Substitutions in a minibinder against the sigma factor SigM

The binder covered a long, mostly helical surface of RNA polymerase sigma factor SigM from Flavobacteriaceae, where hydrophobic patches lay among lysines, arginines and acidic side chains. All structures and binding effects described here were model predictions, and experiments might show otherwise.

Target sequence: MSKDTREEETNLISGCVLKSRIDQERLYKKYYGYVMAIGMAYCTNKDVAREVVDDVFIKIFDSIDSFDRNQSFKGWVRRITINCAIDEFRRNKKHLYHLDISECPLDLPAVDLLDQLNIDDIHNLLGELPEILRTVFNLYEIEGYNHKEISEFMGIGESSSRTYLARAKERLRSMVTRHFNQ

Starting binder, 72 residues with three helices: SIKYFLELIFDWEDDNLELDDEEGSEEYRELRKRASKEIKEMYGSYEVDFEAEDEDPFEKFMKKYNKDKGLQ

This is the structural model for those sequences.
Amino acid sequence: MSKDTREEETNLISGCVLKSRIDQERLYKKYYGYVMAIGMAYCTNKDVAREVVDDVFIKIFDSIDSFDRNQSFKGWVRRITINCAIDEFRRNKKHLYHLDISECPLDLPAVDLLDQLNIDDIHNLLGELPEILRTVFNLYEIEGYNHKEISEFMGIGESSSRTYLARAKERLRSMVTRHFNQ
Amino acid sequence: SIKYFLELIFDWEDDNLELDDEEGSEEYRELRKRASKEIKEMYGSYEVDFEAEDEDPFEKFMKKYNKDKGLQ
Repeated sequence: MSKDTREEETNLISGCVLKSRIDQERLYKKYYGYVMAIGMAYCTNKDVAREVVDDVFIKIFDSIDSFDRNQSFKGWVRRITINCAIDEFRRNKKHLYHLDISECPLDLPAVDLLDQLNIDDIHNLLGELPEILRTVFNLYEIEGYNHKEISEFMGIGESSSRTYLARAKERLRSMVTRHFNQ
Repeated sequence: SIKYFLELIFDWEDDNLELDDEEGSEEYRELRKRASKEIKEMYGSYEVDFEAEDEDPFEKFMKKYNKDKGLQ
């Protein structure tokens, strides 16, 4: 991180602590894409992700005076974003009793491994998973939570978290293998 | 490149054997770490543009934020 970029971030944080509208605008616009990308990885659709993004920035502006400046600001924002996305998942309890892995759509995205996967391809592959499988995969493999923590986060059994991870990987392998062989 | 993501989903280790999450092979744990770093770095560079709008997205957000606080 360049010296100017670190000074800009420090100044933005300080301005937001003082509730400067100009600095709040700069911070919002600087981090919107990052927060939205994370939100889209966890949420059912873009409209839900936009609501999560709003909740994230509300929490950021309400909590920024307590941010530990010895820690990564981007990491702090990421944690708030994931917490907000999981809170939204838990409030929408239909995900918990409507999830039937057998009802997953058969219309999979076309991904050519010979052309090398990019971030859009990863989003598409993960986006084709049922929300419960995608959420467990993201928390476990990407964020590094263990199954006990995921169990507490999502209000599911620890054994269910393990089963969902295995199922998520099985489907991802199937998607990738199918597209690779085309 | 997303090399470690592909290795992760094809080099699956069965965590369903009721082992402690930290008891997977060292190779598997290192693969998770590399795949996680790869994906997080890609998210860090991923840009989701504002949709074309007639009004300033921040001003729209601030109306909602001020309403939640009881401010005008």

Each design was made from, and compared with, the best one up to that point, called the reference.

1. R32W + I39F altered helix 2 of the binder. Arg32 had formed a salt bridge with target Glu141 and lain against target Tyr140, hydrogen bonding to its backbone, while Ile39 had touched target Ile142. This variant was predicted to bind worse. It could not be placed reliably on the target, so its contacts were unknown. Lost polar bonds or crowding by either aromatic ring could have been responsible.

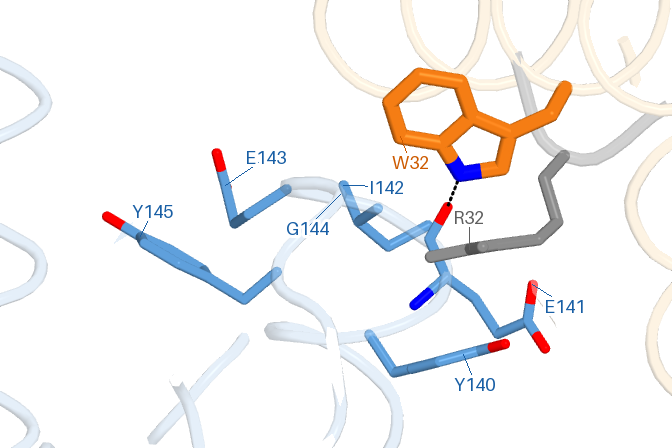
R32W beside target residues Tyr140 to Tyr145, with the old side chain in gray, the new one in orange and the target's residues in blue. Here and below, any dashes link polar atoms that lie close in one sampled model; the description keeps to bonds found in a majority of the models.

2. K40D reversed the charge of a helix 2 lysine that had rested against target Arg78, Ile142 and Glu143. Predicted binding improved greatly, and this design became the reference. Asp40 formed salt bridges with target Lys74 and Arg78 and a hydrogen bond with target Tyr34. The gain probably came from giving this basic patch a complementary charge in place of a repelling one.

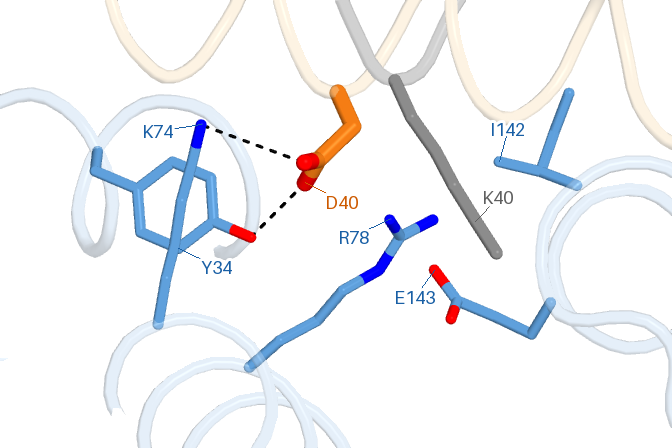
K40D with target Tyr34, Lys74, Arg78, Ile142 and Glu143.

3. I2L changed a loop residue near the binder's N-terminus that had touched target Leu117. Introducing it lowered the computed affinity. Leu2 kept that contact and also reached target Ile122, while binder Phe5 and Tyr46 lost their respective contacts with target Ile142 and Ile119. Other contacts formed elsewhere, leaving no clear explanation for the decline.

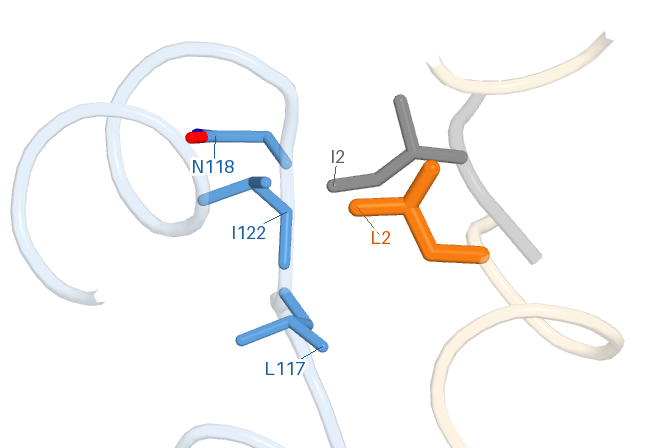
I2L with target Leu117, Asn118 and Ile122.

4. R32D replaced the helix 2 arginine that had engaged target Glu141 and the backbone of target Tyr140. With it in the sequence, modelled affinity was far lower. Asp32 made no lasting contact, the binder shifted, and its Tyr28 and Ser36 lost hydrogen bonds to the target. Aspartate was probably too short to replace the arginine's bonds, and its charge would not complement a glutamate.

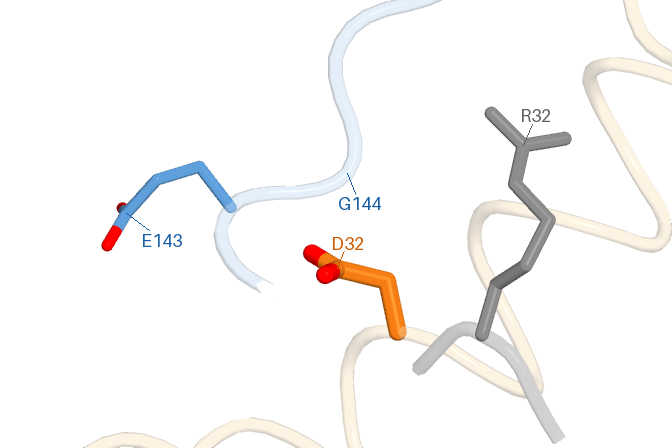
R32D near target Glu143 and Gly144, with the old binder superimposed on the new pose.

5. W12K exchanged a loop tryptophan that had only grazed target Lys169 and Arg173. The variant was predicted to bind about as well as the reference and was not carried forward. Lys12 lay against target Arg173, bringing like charges together. Binder Asp15 gained a salt bridge to that arginine, and binder Asp11 a backbone hydrogen bond to target Lys169, so gains and repulsion may have cancelled.

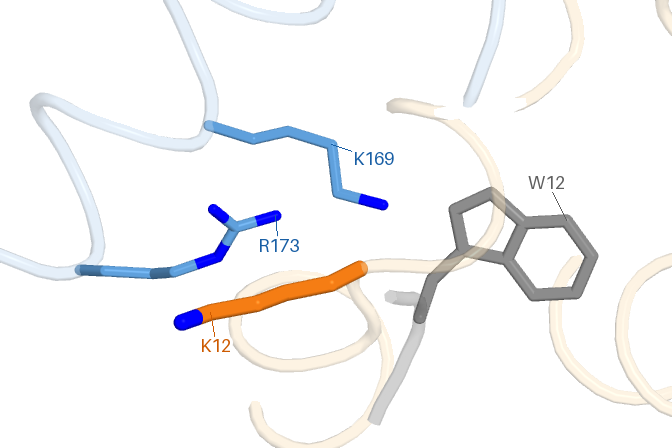
W12K with target Lys169 and Arg173.

6. Y28D replaced a helix 2 tyrosine that had leaned on target Tyr140 and hydrogen bonded to target Glu141. Predicted binding suffered severely. Asp28 found no stable partner, and binder Arg32 traded its bond to the backbone of target Tyr140 for one to the side chain. The likely cost was the loss of the ring's reach and its hydroxyl, perhaps compounded by placing an acid near the target glutamate.

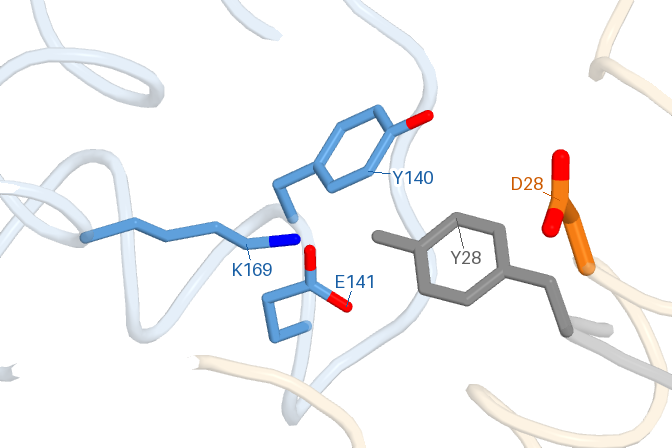
Y28D with target Tyr140, Glu141 and Lys169.

7. D14Q + D21K changed two loop aspartates, neither in consistent contact with the target in the reference. Introducing the pair reduced the expected affinity. Gln14 brushed target Leu165, Ala166 and Lys169, and Lys21 met target Tyr140 and bonded to its backbone, but binder Ser36 and Tyr43 lost some packing. A less negative loop may have suited this basic region less well, although the two effects could not be separated.

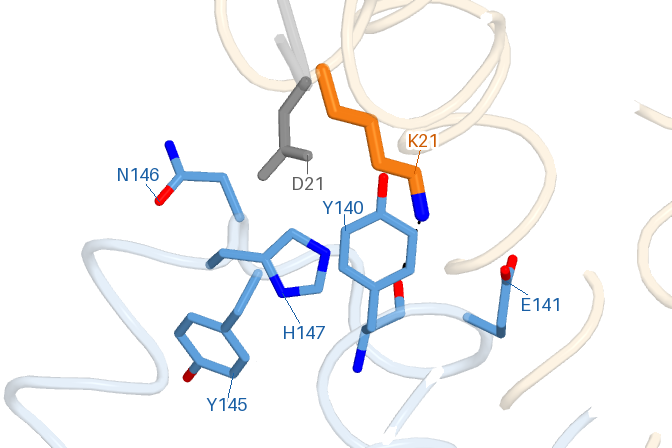
D21K with target Tyr140, Glu141, Tyr145, Asn146 and His147.

8. W12R + D14T altered the same loop, where Trp12 had lightly touched target Lys169 and Arg173 and Asp14 had lacked a regular partner. With both in place, computed affinity was higher, and this design became the reference. Arg12 lay against target Arg173 despite their like charges. Thr14 touched target Leu165 and hydrogen bonded to target Lys169, a setting that plausibly suited its methyl and hydroxyl groups. The Asp11 and Asp15 contacts of design 5 reappeared, and binder Leu17 reached target Arg162. The neutral result of W12K hinted at a role for Thr14, but neither substitution was tested alone.

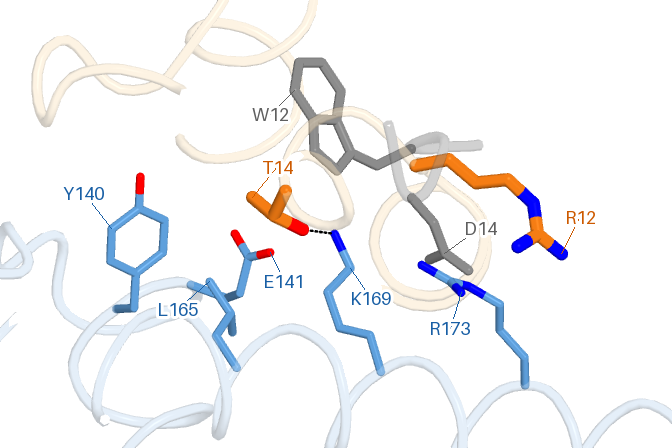
W12R + D14T with target Tyr140, Glu141, Leu165, Lys169 and Arg173, the old binder superimposed on the new pose.

9. Y28I + D40M changed two helix 2 residues. Tyr28 had contacted target Tyr140 and Glu141, and Asp40 had bonded to target Tyr34, Lys74 and Arg78. This variant was predicted to bind far worse. Ile28 held no persistent contact, and Met40 merely rested on target Arg78. Neither nonpolar side chain could restore the hydrogen bonds or salt bridges, which probably explained the decline, though each one's share was unknown.

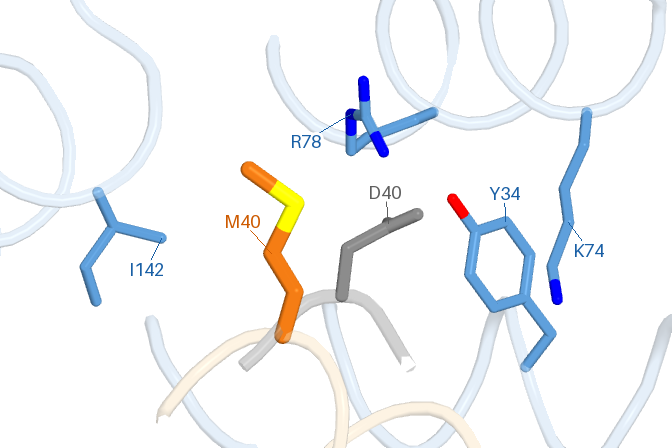
D40M with target Tyr34, Lys74, Arg78 and Ile142.

10. R12K replaced the loop arginine that had lain against target Arg173. Modelled binding was essentially unaffected, and the reference kept Arg12. Lys12 touched the same residue without the close approach of like charges, while binder Leu19 lost a backbone hydrogen bond to target Arg162. The two long, basic side chains appeared interchangeable here.

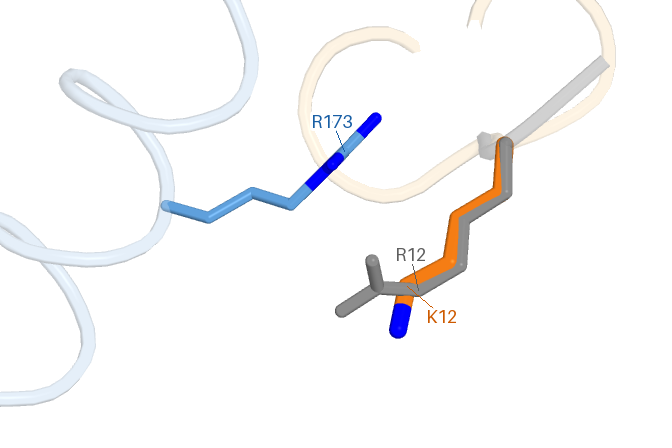
R12K with target Arg173.

11. G24L added a side chain in the loop before helix 2, where glycine had made no sustained target contact. Introducing it raised the predicted affinity, and this design became the reference. Leu24 only skimmed target Tyr140. Elsewhere, binder Leu6, Ile9 and Thr14 gained contacts with target Leu114, Phe137 and Tyr140, respectively, and binder Ile2 parted from target Ile122. The benefit may have been indirect, with leucine restricting a flexible loop and helping other residues settle.

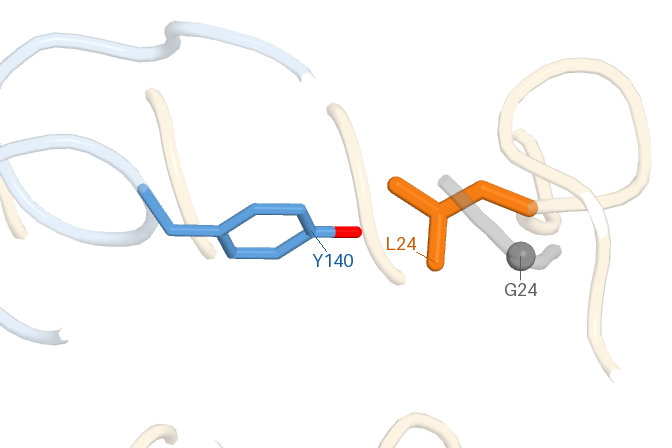
G24L with target Tyr140.

12. I9L altered a helix 1 residue that had nestled against target Phe137, Leu172 and Arg173. With leucine there, computed affinity was about the same, and the reference stood. Leu9 touched target Lys169 instead of Phe137 but kept the other contacts, including a backbone hydrogen bond to target Arg173. The site seemed to accept either branched hydrophobic shape.

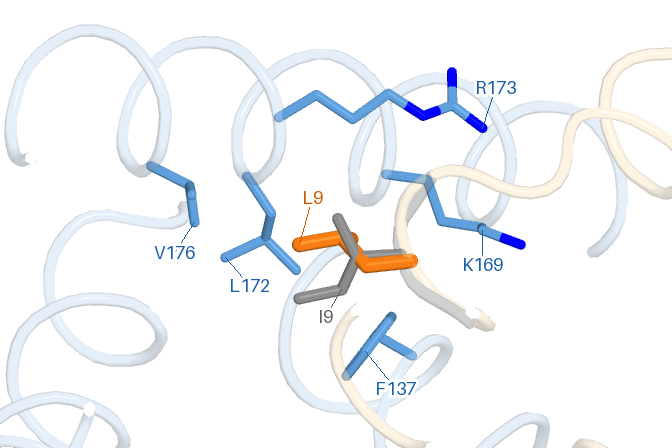
I9L with target Phe137, Lys169, Leu172, Arg173 and Val176.

13. G44D replaced a helix 2 glycine that had been in marginal contact with target Tyr34 and Lys74. The variant was expected to bind about equally well and was not retained. Asp44 packed against both residues and formed a salt bridge with the lysine. Because binder Asp40 already paired with that lysine, a second acid may have had little to add.

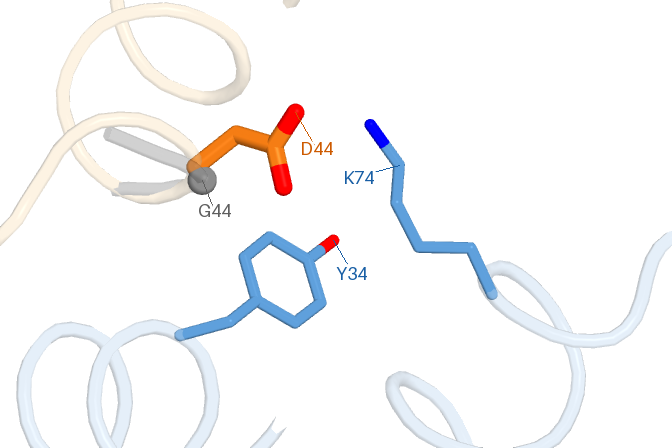
G44D with target Tyr34 and Lys74.

14. D56E lengthened a loop acid that had formed a salt bridge with target Lys29 while lying near the like charge of target Glu25. Predicted binding hardly changed, and the reference stayed. Glu56 preserved both the attraction and the repulsion, presumably in a similar balance.

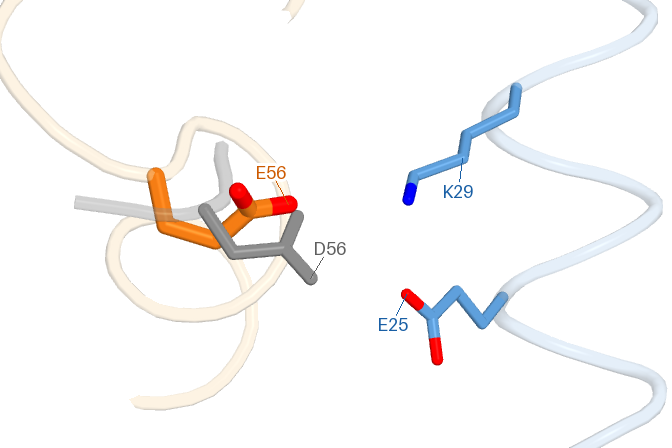
D56E with target Glu25 and Lys29.

15. R12K + G44D combined two earlier substitutions, at positions where Arg12 had touched target Arg173 and Gly44 had grazed target Tyr34 and Lys74. Introducing both left the modelled affinity about where it was, and the reference was kept. Lys12 and Asp44 made the same contacts as they had separately, with no sign of reinforcing each other.

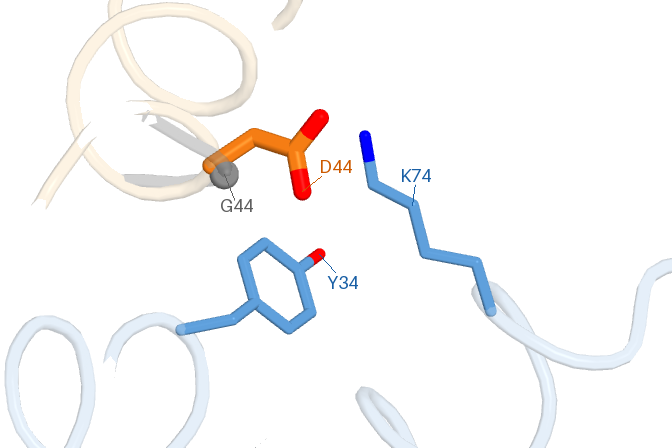
G44D in the paired design, with target Tyr34 and Lys74.

The best design overall was design 11, which carried W12R + D14T + G24L + K40D and was predicted to bind far better than the starting binder.

Final sequence: SIKYFLELIFDRETDNLELDDEELSEEYRELRKRASKEIDEMYGSYEVDFEAEDEDPFEKFMKKYNKDKGLQ

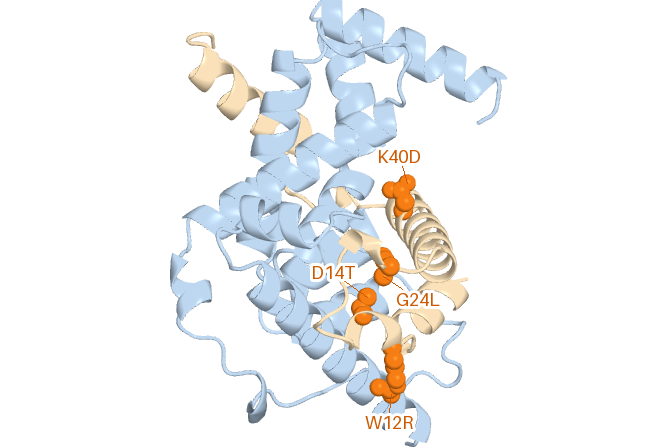
The whole final complex, with the target in pale blue, the binder in pale orange and the side chains changed by W12R + D14T + G24L + K40D as orange spheres.

Against SigM, the predictions most clearly favored matched polar chemistry along binder helix 2: an acid at position 40 facing target Lys74 and Arg78, and the long hydrogen bond donors Tyr28 and Arg32 facing target Tyr140 and Glu141. In the preceding loop, they favored leucine over glycine at 24, and threonine at 14 together with arginine or lysine at 12. Position 9 accepted isoleucine or leucine, position 56 either acid, and position 44 glycine or aspartate.

The rest of the modelled interface relied largely on hydrophobic and aromatic residues that were not varied. Binder Phe5 met target Ile122, Phe137 and Ile142, binder Tyr43 and Tyr46 covered target Ala37 and Ile119, and binder Phe58, Phe61 and Tyr65 spanned the patch around target Tyr28 and Ile58. The predictions disfavored lysine at binder position 40, aspartate at 28 or 32, leucine at 2, and the pairs R32W + I39F, D14Q + D21K and Y28I + D40M.